Nanobody substitutions against a bacterial DUF2442 domain-containing protein

The target, a bacterial DUF2442 domain-containing protein: MFYPRIKDVKPLKDYTLIVAFDNGQIKKYDMRPLIAMPPFDILKDPLLFSMARVEAGGYGISWSDELDLSEYELWEHGELIANADAPPEG

The starting nanobody, numbered sequentially rather than by an antibody scheme: DVQLVESGGGLVQPGGSLRLSCAASGRTEDIDYMGWFRQAPGKEREFIGAIDWSGGKTYYAVSEKGRFTISRDNSKNTLYLQMNSLRPEDTAVYYCAAIVKNRRGDGLRSFLYWGQGTLVTVSS

A model of the two together, with the target as the first chain:
Amino acid sequence: MFYPRIKDVKPLKDYTLIVAFDNGQIKKYDMRPLIAMPPFDILKDPLLFSMARVEAGGYGISWSDELDLSEYELWEHGELIANADAPPEG
Amino acid sequence: DVQLVESGGGLVQPGGSLRLSCAASGRTEDIDYMGWFRQAPGKEREFIGAIDWSGGKTYYAVSEKGRFTISRDNSKNTLYLQMNSLRPEDTAVYYCAAIVKNRRGDGLRSFLYWGQGTLVTVSS
Repeated sequence: MFYPRIKDVKPLKDYTLIVAFDNGQIKKYDMRPLIAMPPFDILKDPLLFSMARVEAGGYGISWSDELDLSEYELWEHGELIANADAPPEG
Repeated sequence: DVQLVESGGGLVQPGGSLRLSCAASGRTEDIDYMGWFRQAPGKEREFIGAIDWSGGKTYYAVSEKGRFTISRDNSKNTLYLQMNSLRPEDTAVYYCAAIVKNRRGDGLRSFLYWGQGTLVTVSS
């Protein structure tokens, strides 16, 4: 099983991540459950949460050397909100 | 890989108690944290609490009012959730989760593994 690699991440103020994958799909991922849980609880600080970046190769995103999330989690548990082949609503 | 299997769910009367178990198998030495979540019908998944697997320190959601206790048994690689003074609003599917450091590419990455969930129903 291959997981698409991450091309871009946009952290939103409501602790949603907008994640673009290299297969053209865009998913949203709700961090609110995880920021209540260690080790992610430091991300309640909105400045730190906003520092999310894609790791080289697209294998994950990170906020620090010790705080990251794999492309597996973002792909498997993200909610699809757009892709290149999806028809418009209606 | 880490596999998680929850057990201990069922029907219980209000005011009752229930203990949930989550057995971990596979590469359990790579587990960083384990925790409990729940999801009531029509609601978002809610964090209950977690344990630092190697160190044993427990963490609880701010919303938990001391009715739930998390513990572990290292010899069985099992996480527990003791639930007391249960109320109908505690009715939910309860999920075990593990944060595991696995190799991906040239580095370690955080992987999240989930059990299938166990249903707890609190009703008279």

All structures and changes in binding were computed, and none was confirmed by measurement.

The first mutant put asparagine in place of Asp30 and tyrosine in place of Asp32 in the binder's CDR1, where neither aspartate made a lasting contact with the target. The pair was a predicted improvement on the start and became the working design. Asn30 stayed free, but Tyr32 settled against target Pro39. Aromatic rings sit well on proline, and shedding negative charge may have suited this acidic target, though neither substitution was tested alone.

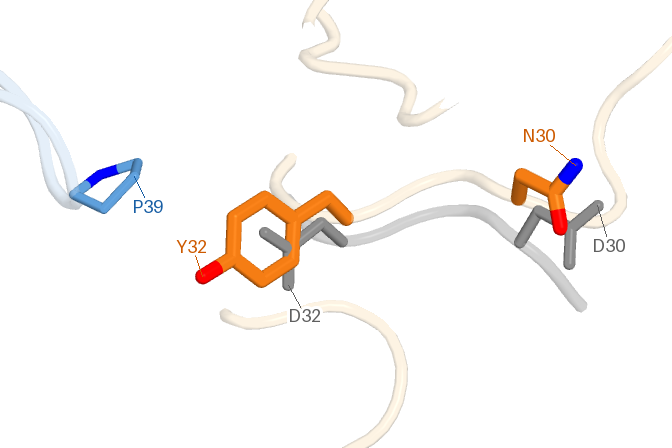
Tyrosine in place of Asp32 and asparagine in place of Asp30, with old side chains gray, new ones orange and target Pro39 blue. Only one of the repeated predictions is pictured each time, with dashes for its possible hydrogen bonds; the discussion ignores those that don't recur across predictions.

Next came alanine in place of Ile99 and leucine in place of Gly105, both in CDR3. Ile99 had rested on target Met37 and Phe40, while Gly105 only grazed target Tyr59. Predicted binding fell sharply. The mutant could not be placed reliably on the target, leaving no contacts to interpret. Lost hydrophobic contact at 99 and lost glycine flexibility at 105 were both plausible causes.

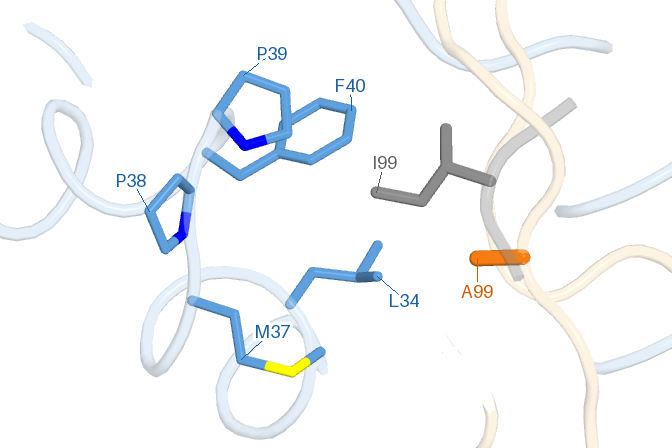
Alanine in place of Ile99, with target Leu34, Met37 and Phe40.

Valine in place of Ile99 was paired with glutamate in place of Phe111, a CDR3 residue that had lain against target Ser70 and Tyr72. Relative to the working design, this mutant was predicted to bind better, and both substitutions were kept. Val99 retained target Met37 but lost Phe40. Glu111 preserved the ring's contacts, hydrogen-bonded to target Ser70 and reached Glu73, while binder Arg104 exchanged its salt bridge to target Glu71 for contact with Ser70 and Tyr72. The new hydrogen bond may have helped, but the gain belonged to the pair.

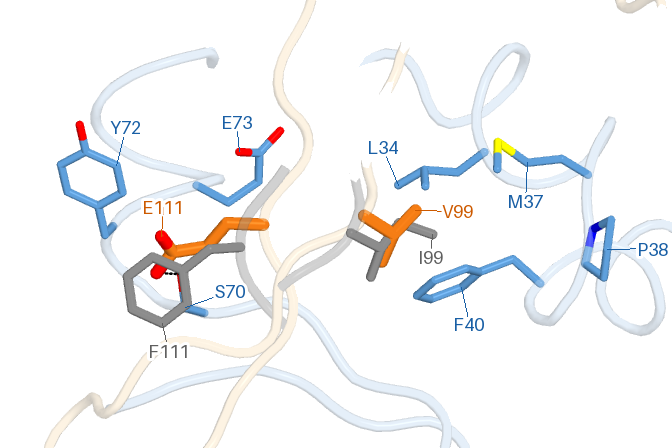
Glutamate in place of Phe111 and valine in place of Ile99, with target Met37, Phe40, Ser70, Tyr72 and Glu73.

Histidine in place of Arg109 altered a CDR3 residue that formed a salt bridge with target Glu55 and leaned on the target's Tyr59 and Ser70. Affinity was estimated to be lower than that of the working design. His109 still touched those residues, and target Asp68 too, but offered Glu55 a hydrogen bond instead. A largely neutral ring was probably a poor substitute for a positive charge among these carboxylates.

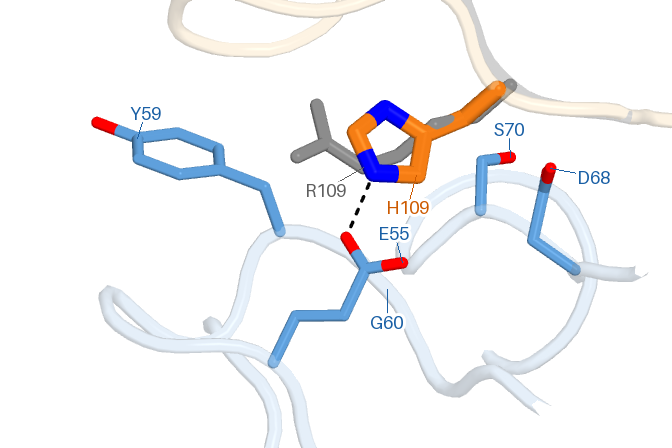
Histidine in place of Arg109, with target Glu55, Tyr59, Asp68 and Ser70.

Further along CDR3 came glycine in place of Ser110 and tyrosine in place of Leu112. Ser110 had hydrogen-bonded to target Asp68 and Ser70 and touched Leu69; Leu112 had met target Leu34, with its backbone bonded to Glu73. The prediction was a step back from the working design. Gly110 kept only the bonds made by its backbone. Tyr112 added target Met37 and His77, while binder Val99 lost Met37. Either the missing serine hydroxyl or the bulky ring could have been responsible.

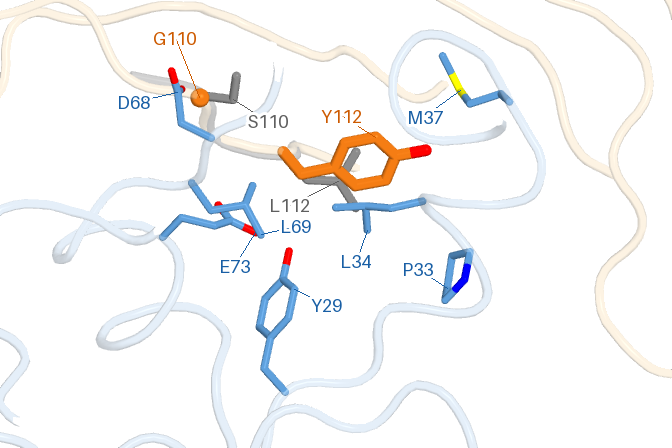
Tyrosine in place of Leu112 and glycine in place of Ser110, with target Leu34, Met37, Asp68, Leu69 and Glu73.

In CDR1, alanine in place of Tyr32 accompanied phenylalanine in place of Tyr33. Both tyrosines had touched target Pro39, and Tyr33 also covered Pro38. Modelled binding was essentially unchanged, so the working design stood. Ala32 lost its contact, whereas Phe33 held both prolines, suggesting that neither the ring at 32 nor the hydroxyl at 33 was essential.

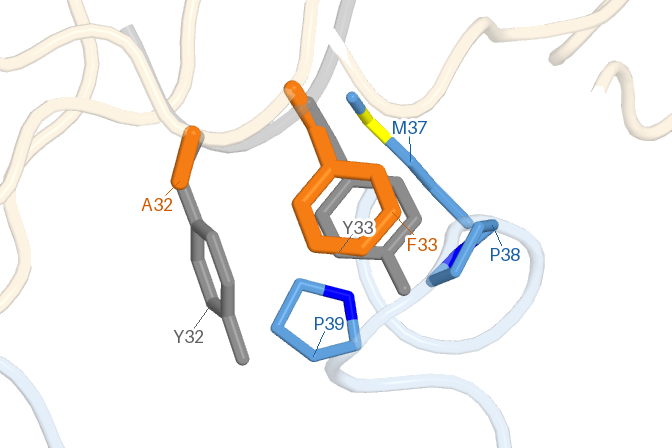
Phenylalanine in place of Tyr33 and alanine in place of Tyr32, with target Met37, Pro38 and Pro39.

Another mutant carried isoleucine in place of Tyr32, the neighbour of target Pro39, and tyrosine in place of Glu111, which had contacted target Ser70, Tyr72 and Glu73. It was expected to bind about as well as the working design and was not adopted. Ile32 made no steady contact, and Tyr111 lay against target Ser70 and Tyr72 without the hydrogen bond. Aromatic contact may have made up for the lost polar interaction.

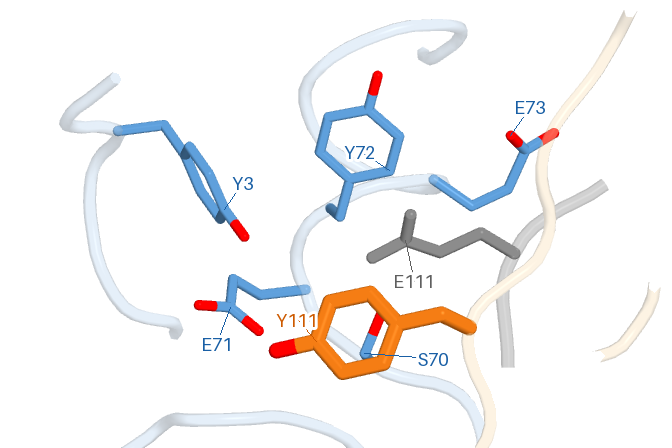
Tyrosine in place of Glu111, with target Ser70, Tyr72 and Glu73.

Tyrosine in place of Val99 was combined with asparagine in place of Arg104. The valine had touched target Met37, and the arginine target Ser70 and Tyr72. Estimated affinity was below the working design's. Tyr99 met target Pro39 and Phe40 instead of Met37, and Asn104 had no stable partner. The ring may have been too large for its site, or the asparagine too short to reach.

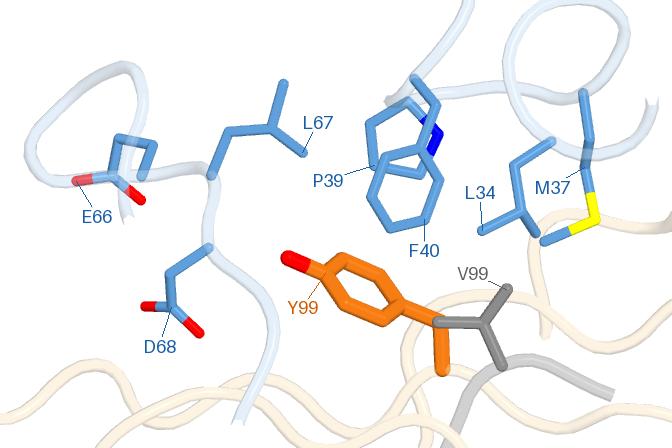
Tyrosine in place of Val99, with target Leu34, Met37, Pro39 and Phe40.

Asparagine in place of Tyr33 and tyrosine in place of Leu112 changed the residues lying over the target's Pro38–Pro39 pair and Leu34, respectively. This was a large predicted regression. Asn33 hydrogen-bonded to the backbone of target Pro38 but no longer covered the prolines. Tyr112 spread onto target Phe40, Leu69 and Glu73, and binder Val99 again lost Met37. Uncovered prolines and crowding around 112 may both have contributed.

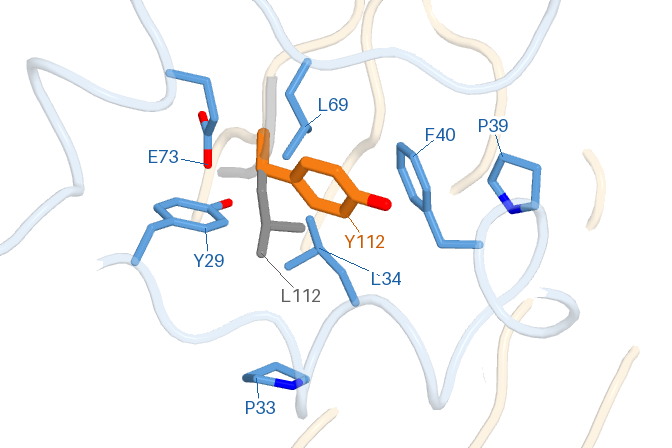
Tyrosine in place of Leu112, with target Leu34, Phe40, Leu69 and Glu73.

Glutamate in place of the binder's Tyr59, a CDR2 residue resting on target Pro38, came with arginine in place of Leu112, beside target Leu34. Computed binding was reduced. Glu59 still reached Pro38 but sat near target Asp41, while Arg112 kept the leucine's contacts and added a salt bridge to target Glu73. Repulsion between the acids, or the cost of a charge beside Leu34, may have outweighed that bridge.

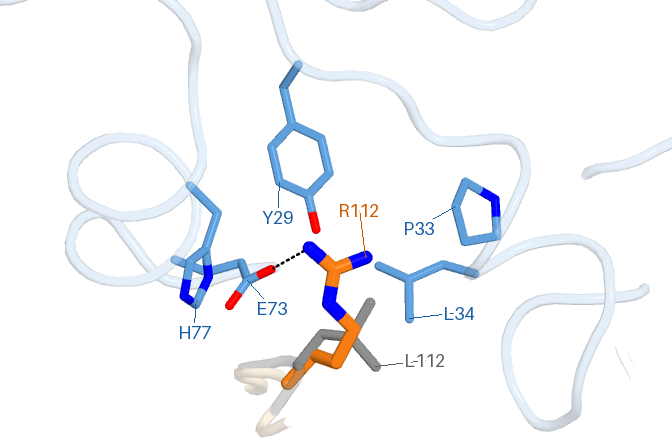
Arginine in place of Leu112, with target Leu34, Glu73 and His77.

Arginine in place of Leu112 was also tried with lysine in place of Arg104, which had lain along target Ser70 and Tyr72. Relative to the working design, the mutant was predicted to bind far worse. Both new residues formed salt bridges, Lys104 to target Glu71 and Arg112 to target Glu73, while binder Val99 lost target Met37. These contacts did not readily explain so large a drop.

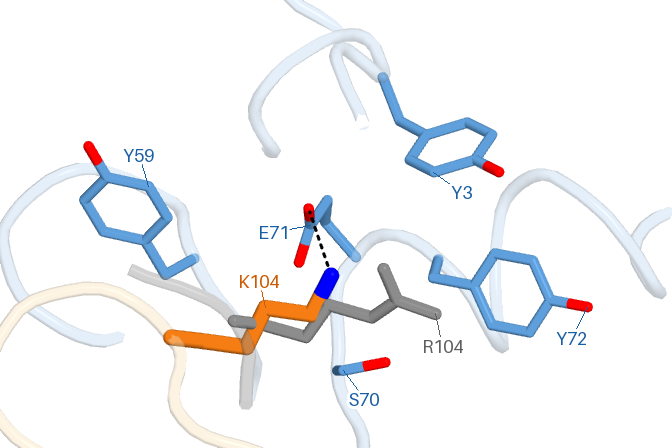
Lysine in place of Arg104, with target Tyr59, Ser70, Glu71 and Tyr72.

Isoleucine in place of Val99 returned the starting residue to a site where valine touched only target Met37. Affinity was estimated to be higher, and this mutant became the working design. Ile99 reached target Leu34, Met37 and Phe40, so its extra carbon probably filled the hydrophobic patch more completely. This also suggested that Glu111, rather than valine, had driven the earlier joint gain.

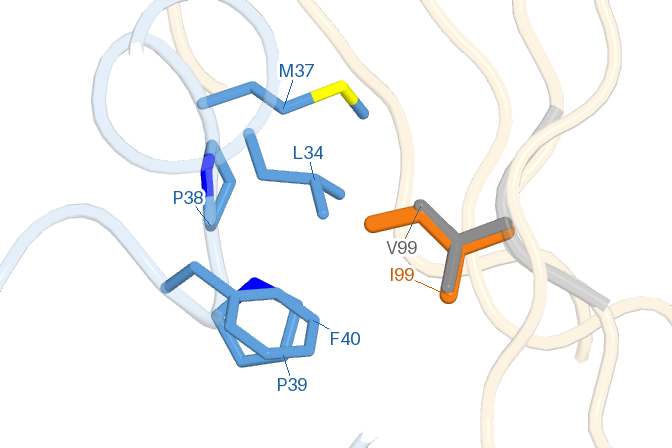
Isoleucine in place of Val99, with target Leu34, Met37 and Phe40.

Glutamate in place of Leu108 was then paired with histidine in place of Glu111. Leu108 had only brushed target Asp68, whereas Glu111 hydrogen-bonded to target Ser70. The result was a predicted setback. Glu108 remained peripheral, and His111 left Ser70 to hydrogen-bond with target Glu73, still touching Tyr72. Losing Ser70 or bringing another acid near Asp68 could have accounted for it.

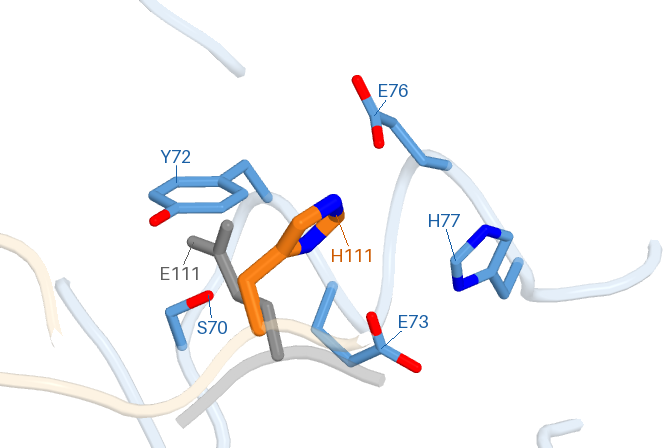
Histidine in place of Glu111, with target Ser70, Tyr72 and Glu73.

Tyrosine in place of Leu112, the partner of target Leu34 and Glu73, was now tested alone. Binding after this substitution was computed to be much weaker. Tyr112 added target Phe40, Leu69 and a backbone hydrogen bond to His77, but binder Ile99 lost target Leu34 and binder Ser110 lost target Phe40. The ring appeared to gain its contacts at its neighbours' expense, consistent with both earlier mutants that carried it.

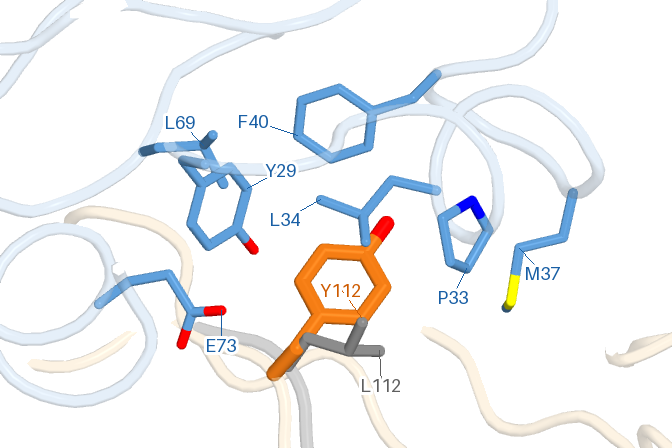
Tyrosine in place of Leu112, with target Leu34, Met37, Phe40, Leu69 and Glu73.

Alanine in place of Arg109 shortened a side chain that paired with target Glu55 and ran along the target's Tyr59, Asp68 and Ser70. This mutant was expected to bind far worse than the working design. Ala109 touched only Ser70, and binder Glu111 lost its hold on that same serine. Together with the histidine result, this implied that arginine's charge and reach both mattered.

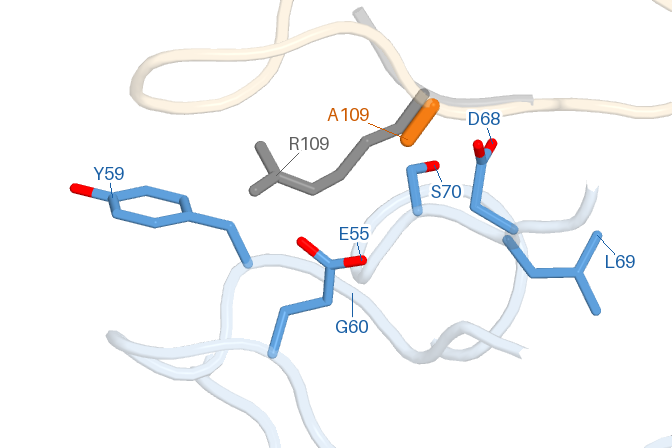
Alanine in place of Arg109, with target Glu55, Tyr59, Asp68 and Ser70.

Valine in place of Tyr32, beside target Pro39, came with tryptophan in place of Ile99, which had spanned target Leu34, Met37 and Phe40. Estimated affinity was far below the working design's. Val32 made no lasting contact, and Trp99 lay against target Pro39 and Phe40, abandoning Leu34 and Met37. Since earlier mutants had tolerated losing Tyr32, the oversized ring at 99 was the likelier cause.

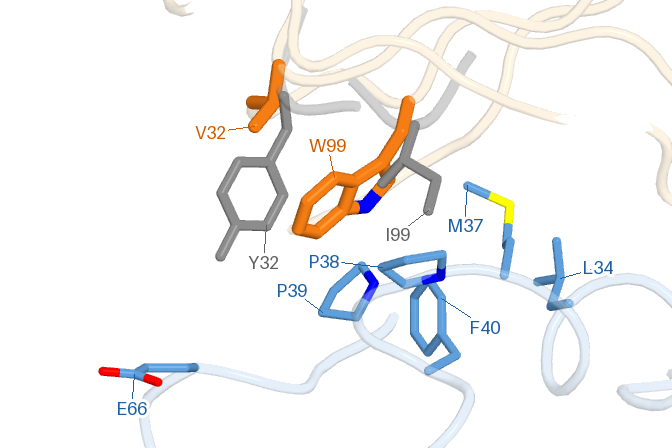
Tryptophan in place of Ile99 and valine in place of Tyr32, with target Leu34, Met37, Pro39 and Phe40.

Lysine in place of Ser110 and tryptophan in place of Glu111 changed the side chains hydrogen-bonded to target Asp68 and Ser70, respectively. The prediction was a steep decline from the working design. Lys110 formed a salt bridge with Asp68, but binder Lys101 lost its own, and Trp111 held only target Tyr72. The mutant seemed to have traded one bridge for another while giving up side-chain hydrogen bonds.

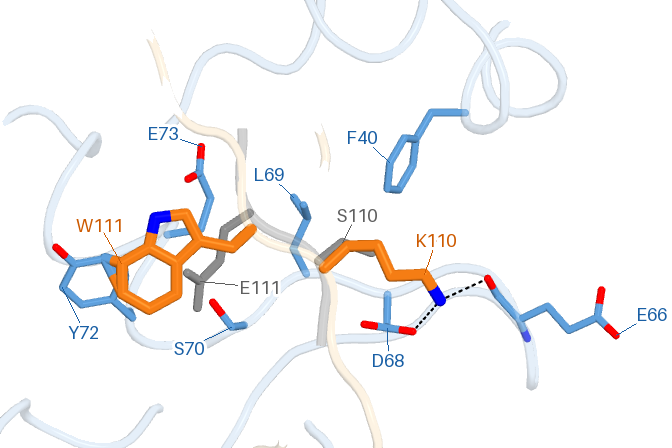
Lysine in place of Ser110 and tryptophan in place of Glu111, with target Asp68, Ser70, Tyr72 and Glu73.

Tryptophan in place of Glu111 was also made alone, at the position facing target Ser70, Tyr72 and Glu73. Predicted binding was greatly reduced. The nanobody shifted on the target, Trp111 ended up against target Met37, and binder Glu44 lost its salt bridge to target Arg32. Phenylalanine and tyrosine had both fitted here, so the indole's size was a likelier problem than its aromatic character.

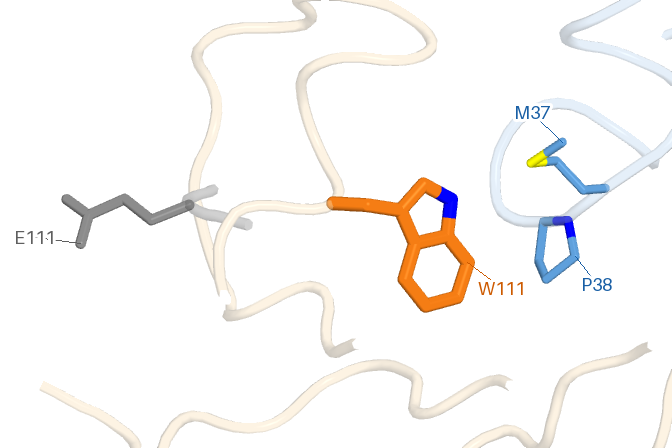
Tryptophan in place of Glu111, with the old binder laid onto the new pose beside target Met37 and Pro38.

The best design overall was the mutant that restored Ile99. It differed from the start by Asn30, Tyr32 and Glu111 and was predicted to bind far better, with a confidently modelled interface.

Its sequence: DVQLVESGGGLVQPGGSLRLSCAASGRTENIYYMGWFRQAPGKEREFIGAIDWSGGKTYYAVSEKGRFTISRDNSKNTLYLQMNSLRPEDTAVYYCAAIVKNRRGDGLRSELYWGQGTLVTVSS

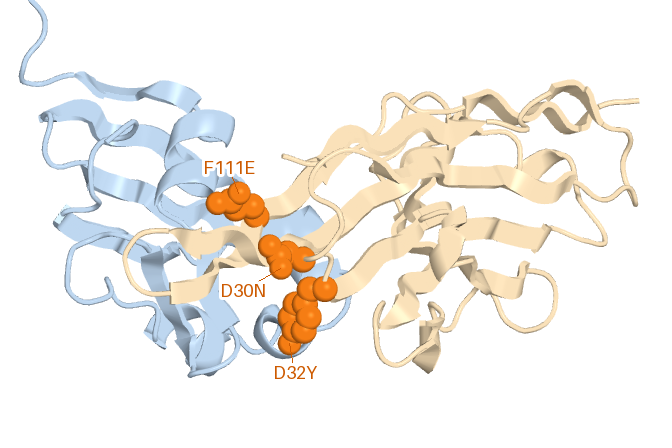
The whole final complex, with the target pale blue, the binder pale orange and side chains that differ from the start as orange spheres.

The predictions favored a binder that covered the target's hydrophobic stretch from Pro33 to Phe40 with closely fitting side chains. Isoleucine did best at binder position 99, against target Leu34, Met37 and Phe40, and leucine at 112, beside Leu34. An aromatic ring at binder position 33 appeared to suit target Pro38 and Pro39, supported by the binder's Tyr59 and more dispensable Tyr32. Framework Phe37, Phe47 and Trp114 completed this surface but were never varied.

On the polar side, the predictions favored binder Arg109 for target Glu55 and, less directly, Ser110 and the unvaried Lys101 for target Asp68. Glutamate at binder position 111 suited target Ser70, with tyrosine a possible alternative. The clearest things to avoid were tyrosine at 112, tryptophan at 111, and alanine or histidine at 109. Paired substitutions also argued against alanine or large rings at 99, arginine at 112, and replacing Arg104. An added salt bridge was no guarantee of better predicted binding, since every mutant whose new side chain made one ranked below the working design.